Editing a minibinder against arginine kinase Oct f 2

The target is the phosphagen kinase C-terminal domain of arginine kinase Oct f 2, from Amphioctopus fangsiao.

Target sequence: MIVSTRVRVGRSHDSFGFPPVLKKDDRIKMEQVSVEALKSLDGELAGSYFPLANMSADVQKQLTEDHFLFNDSDRFLKAASGYDDWPIGRGIYFSENKTFLCWVNEEDHLRLISMQKGGNLGEVYKRLVSAINKMEKKLNFAKKDNMGYLTFCPSNLGTTMRASVHIKIPKLSQRSDFKSICDKYNLQARGIHGEHTESVCGVYDISNKRRMGLTEYEAVTEMMRGVNEIIREETNS

Starting minibinder: MPLSKLTVAEILEAFLDKWEKSGGNAEKTYAFFKDLAKEFPPDSPQYQYIQQILAALQEEIEEERRQ

Every gain, loss and tie described here, like every structure, is a computational estimate rather than a measurement.

Variant 1. In terms of binding the target, F32Y/P45V presumably leaves the binder on par with the starting design, our first baseline. Binder position 32, in helix 2, makes no lasting target contact with either ring. In helix 3, V45 keeps proline's contacts with target F76 and A79 and adds A80, but binder E20 loses its salt bridge to target K144. These shifts may offset each other, and neither edit is kept.

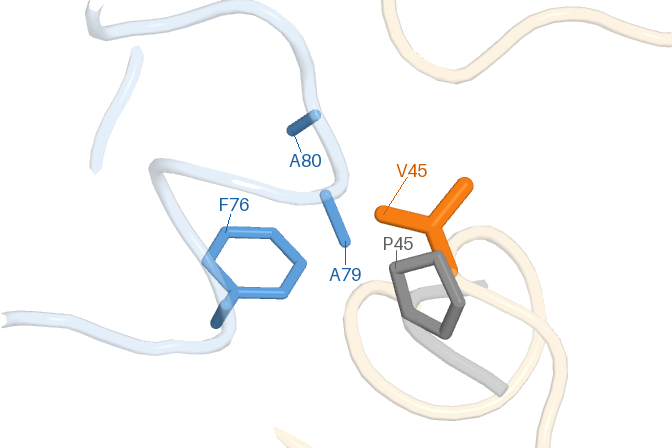
P45V beside target F76, A79 and A80, with the old side chain gray, the new one orange and the target's residues blue. Only one of the repeated predictions is pictured each time, with dashes for its possible hydrogen bonds; the discussion ignores those that don't recur across predictions.

Variant 2. Against the baseline, Y49W/R66T likely loses on binding by a wide margin. Binder Y49 normally lies against target F76, F152 and P154 and hydrogen-bonds to the F152 backbone, while binder R66 hydrogen-bonds to target N186. The variant cannot be placed reliably on the target. Tryptophan is bulkier and lacks tyrosine's hydroxyl, so it may fit poorly, although R66T could share the blame. Both edits are dropped.

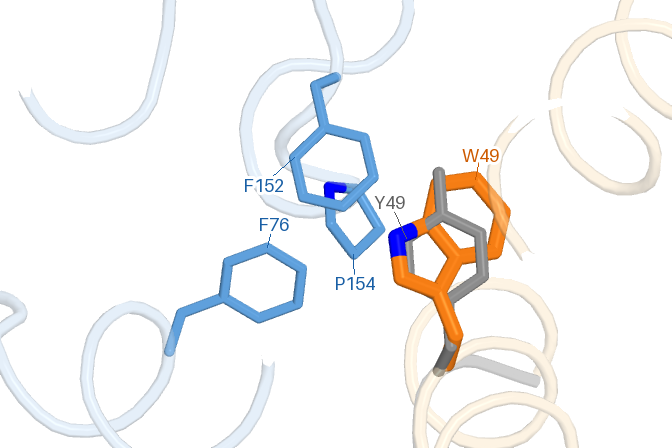
Y49W with target F76, F152 and P154.

Variant 3. The E13F/W19L/Q48Y/E60W variant is predicted to lose affinity and is discarded. Its binding geometry is uncertain, so only the old contacts offer clues. Binder W19 touches target N146, M147 and M212 and hydrogen-bonds to the N146 backbone, and binder E60 forms a salt bridge with target R210. Neither replacement side chain can supply those polar bonds. Binder E13 and Q48, which only graze the target, have less to lose.

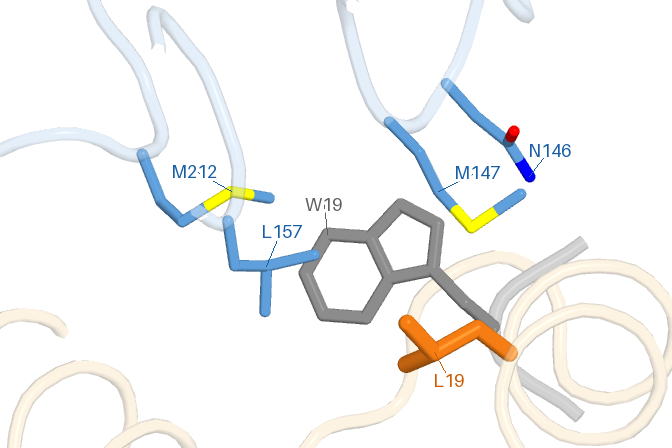
W19L with target N146, M147, L157 and M212.

Variant 4. Consider E63F. Relative to the baseline, predicted affinity is slightly raised. This helix 3 position gives up a hydrogen bond to target N186 and a salt bridge to target R210, and instead rests a ring against both residues. Exposed polar bonds compete with water, so the added packing may be worth a little more here. E63F enters the baseline.

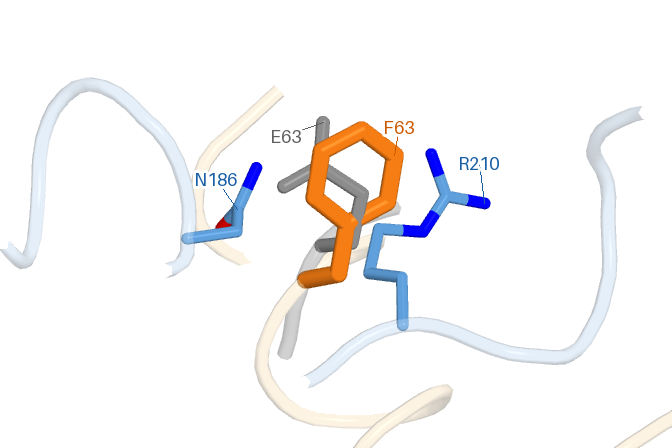
E63F with target N186 and R210.

Variant 5. G24Q/L57F/E59Y/E60S presumably makes the binder far inferior to the baseline at binding the target. Binder G24, in a loop, and E59 sit at the fringe of the interface, whereas L57 and E60 both touch target M212 and E60 pairs with target R210. Lost charge pairing or crowding near M212 could matter, but no trustworthy arrangement of the complex emerges to show it. The baseline stands.

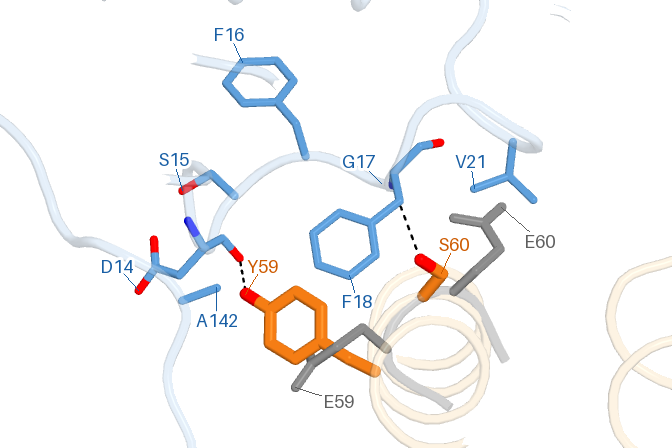
E59Y/E60S, with the old binder laid onto the new pose, near target D14, S15, F16, G17, F18, V21 and A142.

Variant 6. Against the baseline, Q48A/A56V/F63Y likely ties on binding. Binder A48 meets target F76, V56 reaches target S155 and M212 where alanine made little contact, and Y63 adds a hydrogen bond to target R210. However, binder L12 leaves target F152 and binder E20 loses its bridge to target K144, perhaps cancelling the gains. Nothing carries forward.

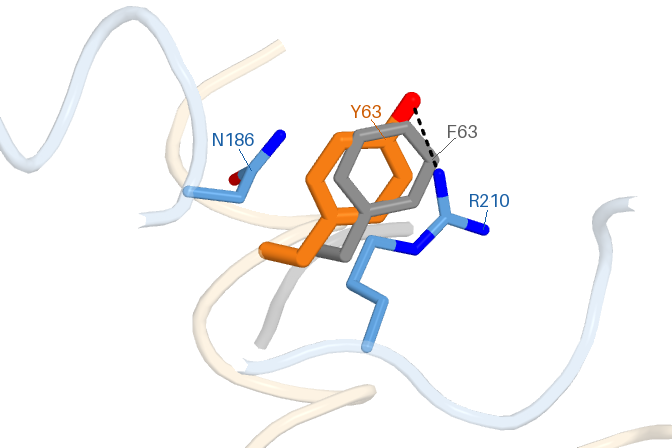
F63Y with target N186 and R210.

Variant 7. The W19F/Q48M/L57V variant is expected to keep about the same affinity. Binder F19 holds on to target M147 and M212 but, lacking tryptophan's ring NH, loses the hydrogen bond to target N146. Binder M48 settles against target F76, while the shorter V57 falls away from target M212. The salt bridge from binder E60 to target R210 also goes. New packing may make up for the losses, and the baseline is unchanged.

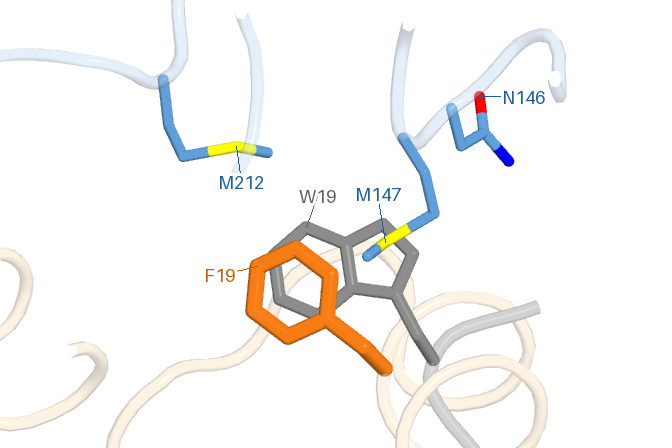
W19F with target N146, M147 and M212.

Variant 8. Consider Q48F/A56V/E60D/F63Y. Modelled affinity is lowered relative to the baseline, and the edits are dropped. Binder F48 contacts target R75 and F76, and Y63 again hydrogen-bonds to target R210. But binder D60 loses the salt bridge to R210, and V56 only skims the surface. The differences from variant 6 lie at positions 48 and 60, suggesting that the bulky ring, the shorter acid or both carry a cost.

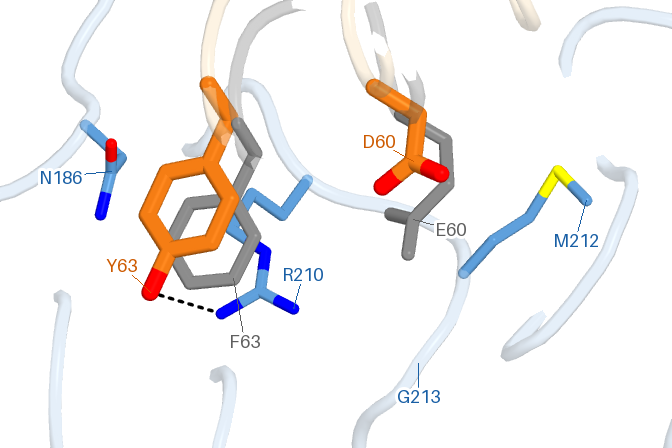
F63Y/E60D with target N186, R210, M212 and G213.

Variant 9. For binding the target, Y30F/A56V/F63Y presumably makes the binder superior to the baseline. Binder V56 fills space against target P154, S155 and M212, while Y63 retains its ring contacts and hydrogen-bonds to target R210. Position 30, in helix 2, stays off the interface. Variant 6 shares A56V/F63Y yet only ties, so keeping Q48 or an indirect effect of Y30F may matter. All three edits are adopted.

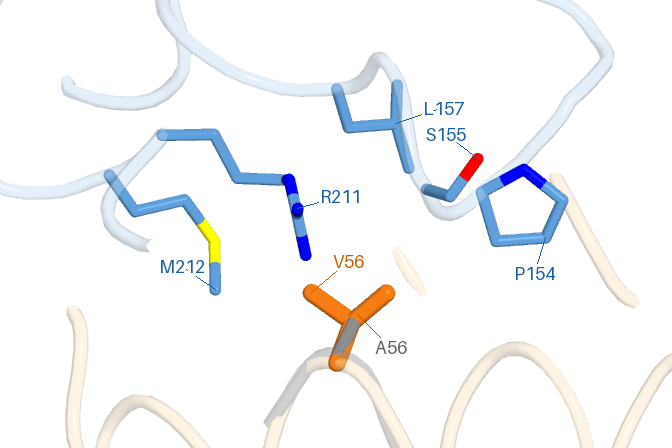
A56V with target P154, S155, L157, R211 and M212.

Variant 10. Against the new baseline, K28A/Q52E/Y63E likely loses on binding. Binder E52 trades contact with target P154 for F76 and a salt bridge to R75. Binder E63 pairs with target R210 but no longer lies against N186, and position 28 has no stable target contact before or after. The new charge pairs may not repay the lost packing, though no single edit can be blamed. None is kept.

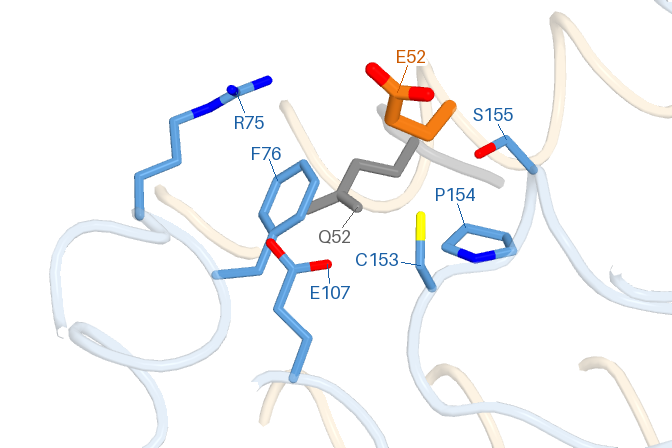
Q52E with target R75, F76, E107, C153, P154 and S155.

Variant 11. The L12S/W19Y/V56W/E60W variant suffers a large loss of predicted affinity and is set aside. The small, polar binder S12 loses target F18, and Y19 loses target M212 and the hydrogen bond to N146. Binder W56 spreads over target M147, P154, L157 and M212 and bonds to the L157 backbone, while W60 trades the target R210 salt bridge for contact with M212. The two large rings may crowd this patch even as they add contacts.

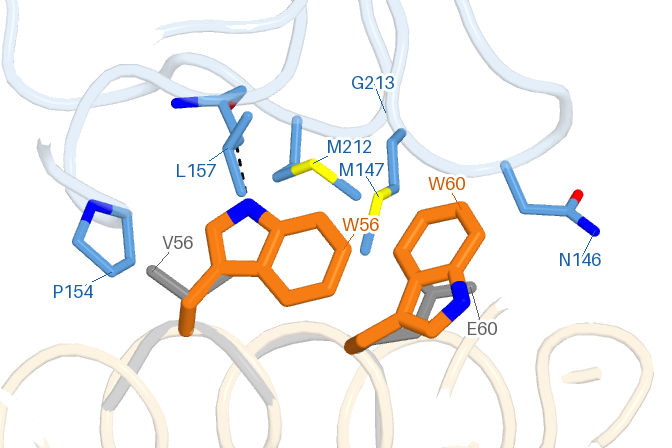
V56W/E60W, with the old binder laid onto the new pose, near target N146, M147, P154, L157, M212 and G213.

Variant 12. Consider V8L/W19Y/Q48L/Q52E. Computed affinity is raised over the baseline. In helix 1, the longer L8 extends from target F152 to F76 and A80. Binder L48 and E52 also meet F76, with E52 retaining target P154. Binder Y19 keeps tryptophan's packing partners without its hydrogen bond. Better burial of the hydrophobic target F76 is a plausible explanation, and all four edits carry forward. Notice that W19Y and Q52E each appeared earlier in a losing combination.

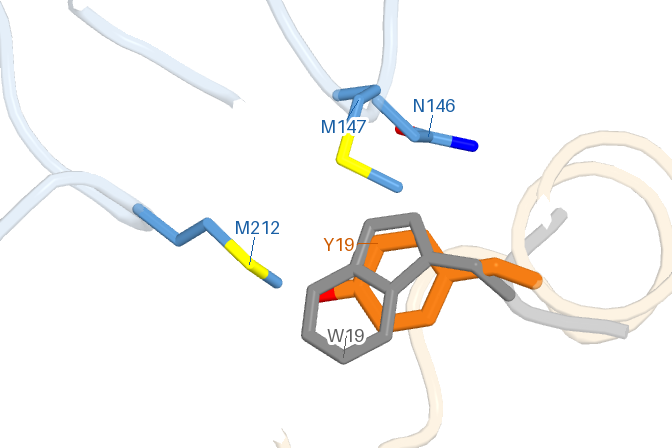
W19Y with target N146, M147 and M212.

Variant 13. In binding terms, A9V/L16I/Y63E presumably lifts the binder above the baseline. Binder V9 nestles against target F18, P20, V21 and F152, a nonpolar patch that alanine hardly reached. Binder I16 keeps leucine's partners except target L157, and nearby E20 swaps its salt bridge for hydrogen bonds to the backbone of target D145 and N146. Binder E63 bonds to target N186 and R210 but sits near the like-charged target E222. The helix 1 changes may drive the gain, and the whole set is retained.

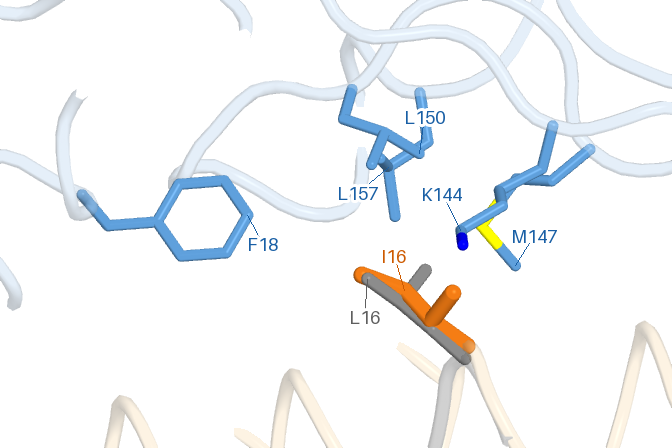
L16I with target F18, K144, M147, L150 and L157.

Variant 14. Against the baseline, D43S/E63Y likely wins narrowly on binding. Binder position 43, in a loop, makes no persistent target contact in either form. Y63 gives up glutamate's polar bonds and simply leans on target R210, removing a negative charge from beside target E222. This echoes the slight benefit of a ring in variant 4, although D43S may contribute. Both edits join the baseline.

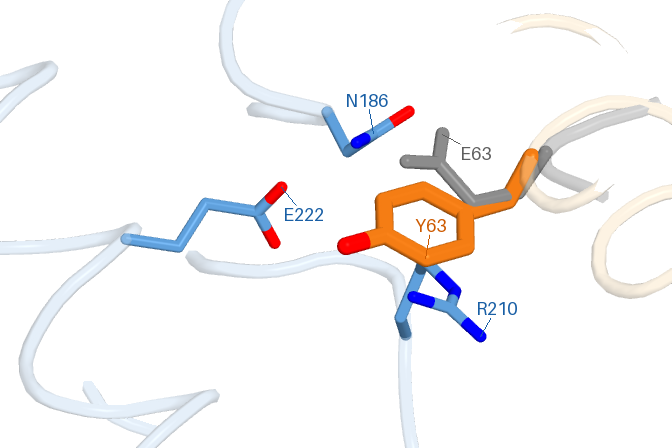
E63Y with target N186, R210 and E222.

Variant 15. The Y19M/P45I/L48I/E59W variant is predicted to lose affinity. Binder M19 touches only target M147, whereas tyrosine also spanned N146 and M212. Neighbouring binder E20 loses its hydrogen bonds to target D145 and N146, though it regains the K144 salt bridge. Binder I45 and I48 both meet target F76, and W59 gains target N186, K209 and R210. The losses around position 19 may outweigh these additions, and the edits are not kept.

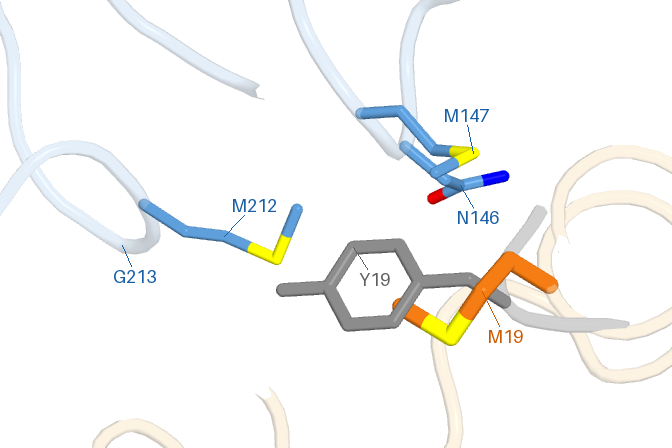
Y19M with target N146, M147, M212 and G213.

The best design overall is variant 14, which is predicted to bind far better than the start and has a confidently modelled interface. It carries V8L/A9V/L16I/W19Y/Y30F/D43S/Q48L/Q52E/A56V/E63Y.

Final sequence: MPLSKLTLVEILEAFIDKYEKSGGNAEKTFAFFKDLAKEFPPSSPQYLYIQEILAVLQEEIEYERRQ

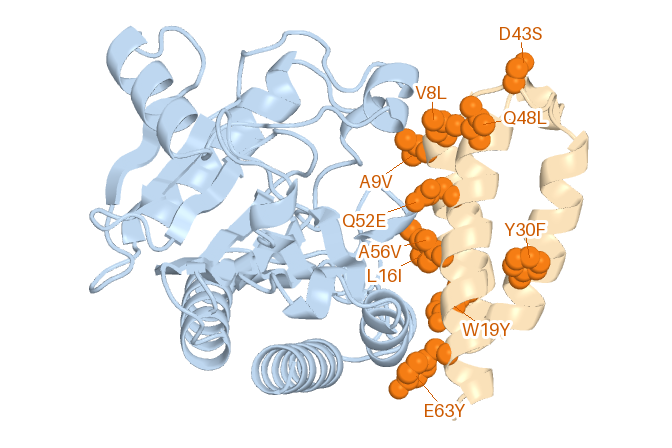
The whole final complex, with the target pale blue, the binder pale orange and the side chains that differ from the start as orange spheres.

For this target, the predictions favor a largely hydrophobic face built from binder helices 1 and 3. On helix 1, medium-sized aliphatic side chains at 8, 9, 12 and 16 cover target F18, P20, V21, F76, A80, L150 and F152, while binder F15 lies on target M147 and L157. Position 19 suits an aromatic ring that spans target M147 and M212, and its hydrogen bond appears dispensable. Beside it, binder E20 supplies hydrogen bonds to the target loop from D145 to M147.

On helix 3, the favored design places leucine at 48 against target F76 and keeps tyrosine at 49 for packing and a bond to the target F152 backbone. Binder E52 and I53 rest on target P154, and a compact valine at 56 meets target S155 and M212. A ring at 63 against target R210 seems slightly preferable to glutamate, and binder R66 bonds to target N186.

The predictions discourage combinations that put tryptophan at 49 or 56, serine at 12 or a nonaromatic residue at 19. Every variant that replaces E60 also fares worse, even though its salt bridge is absent from the final model. None of these substitutions is tested alone, so each is a caution rather than a rule.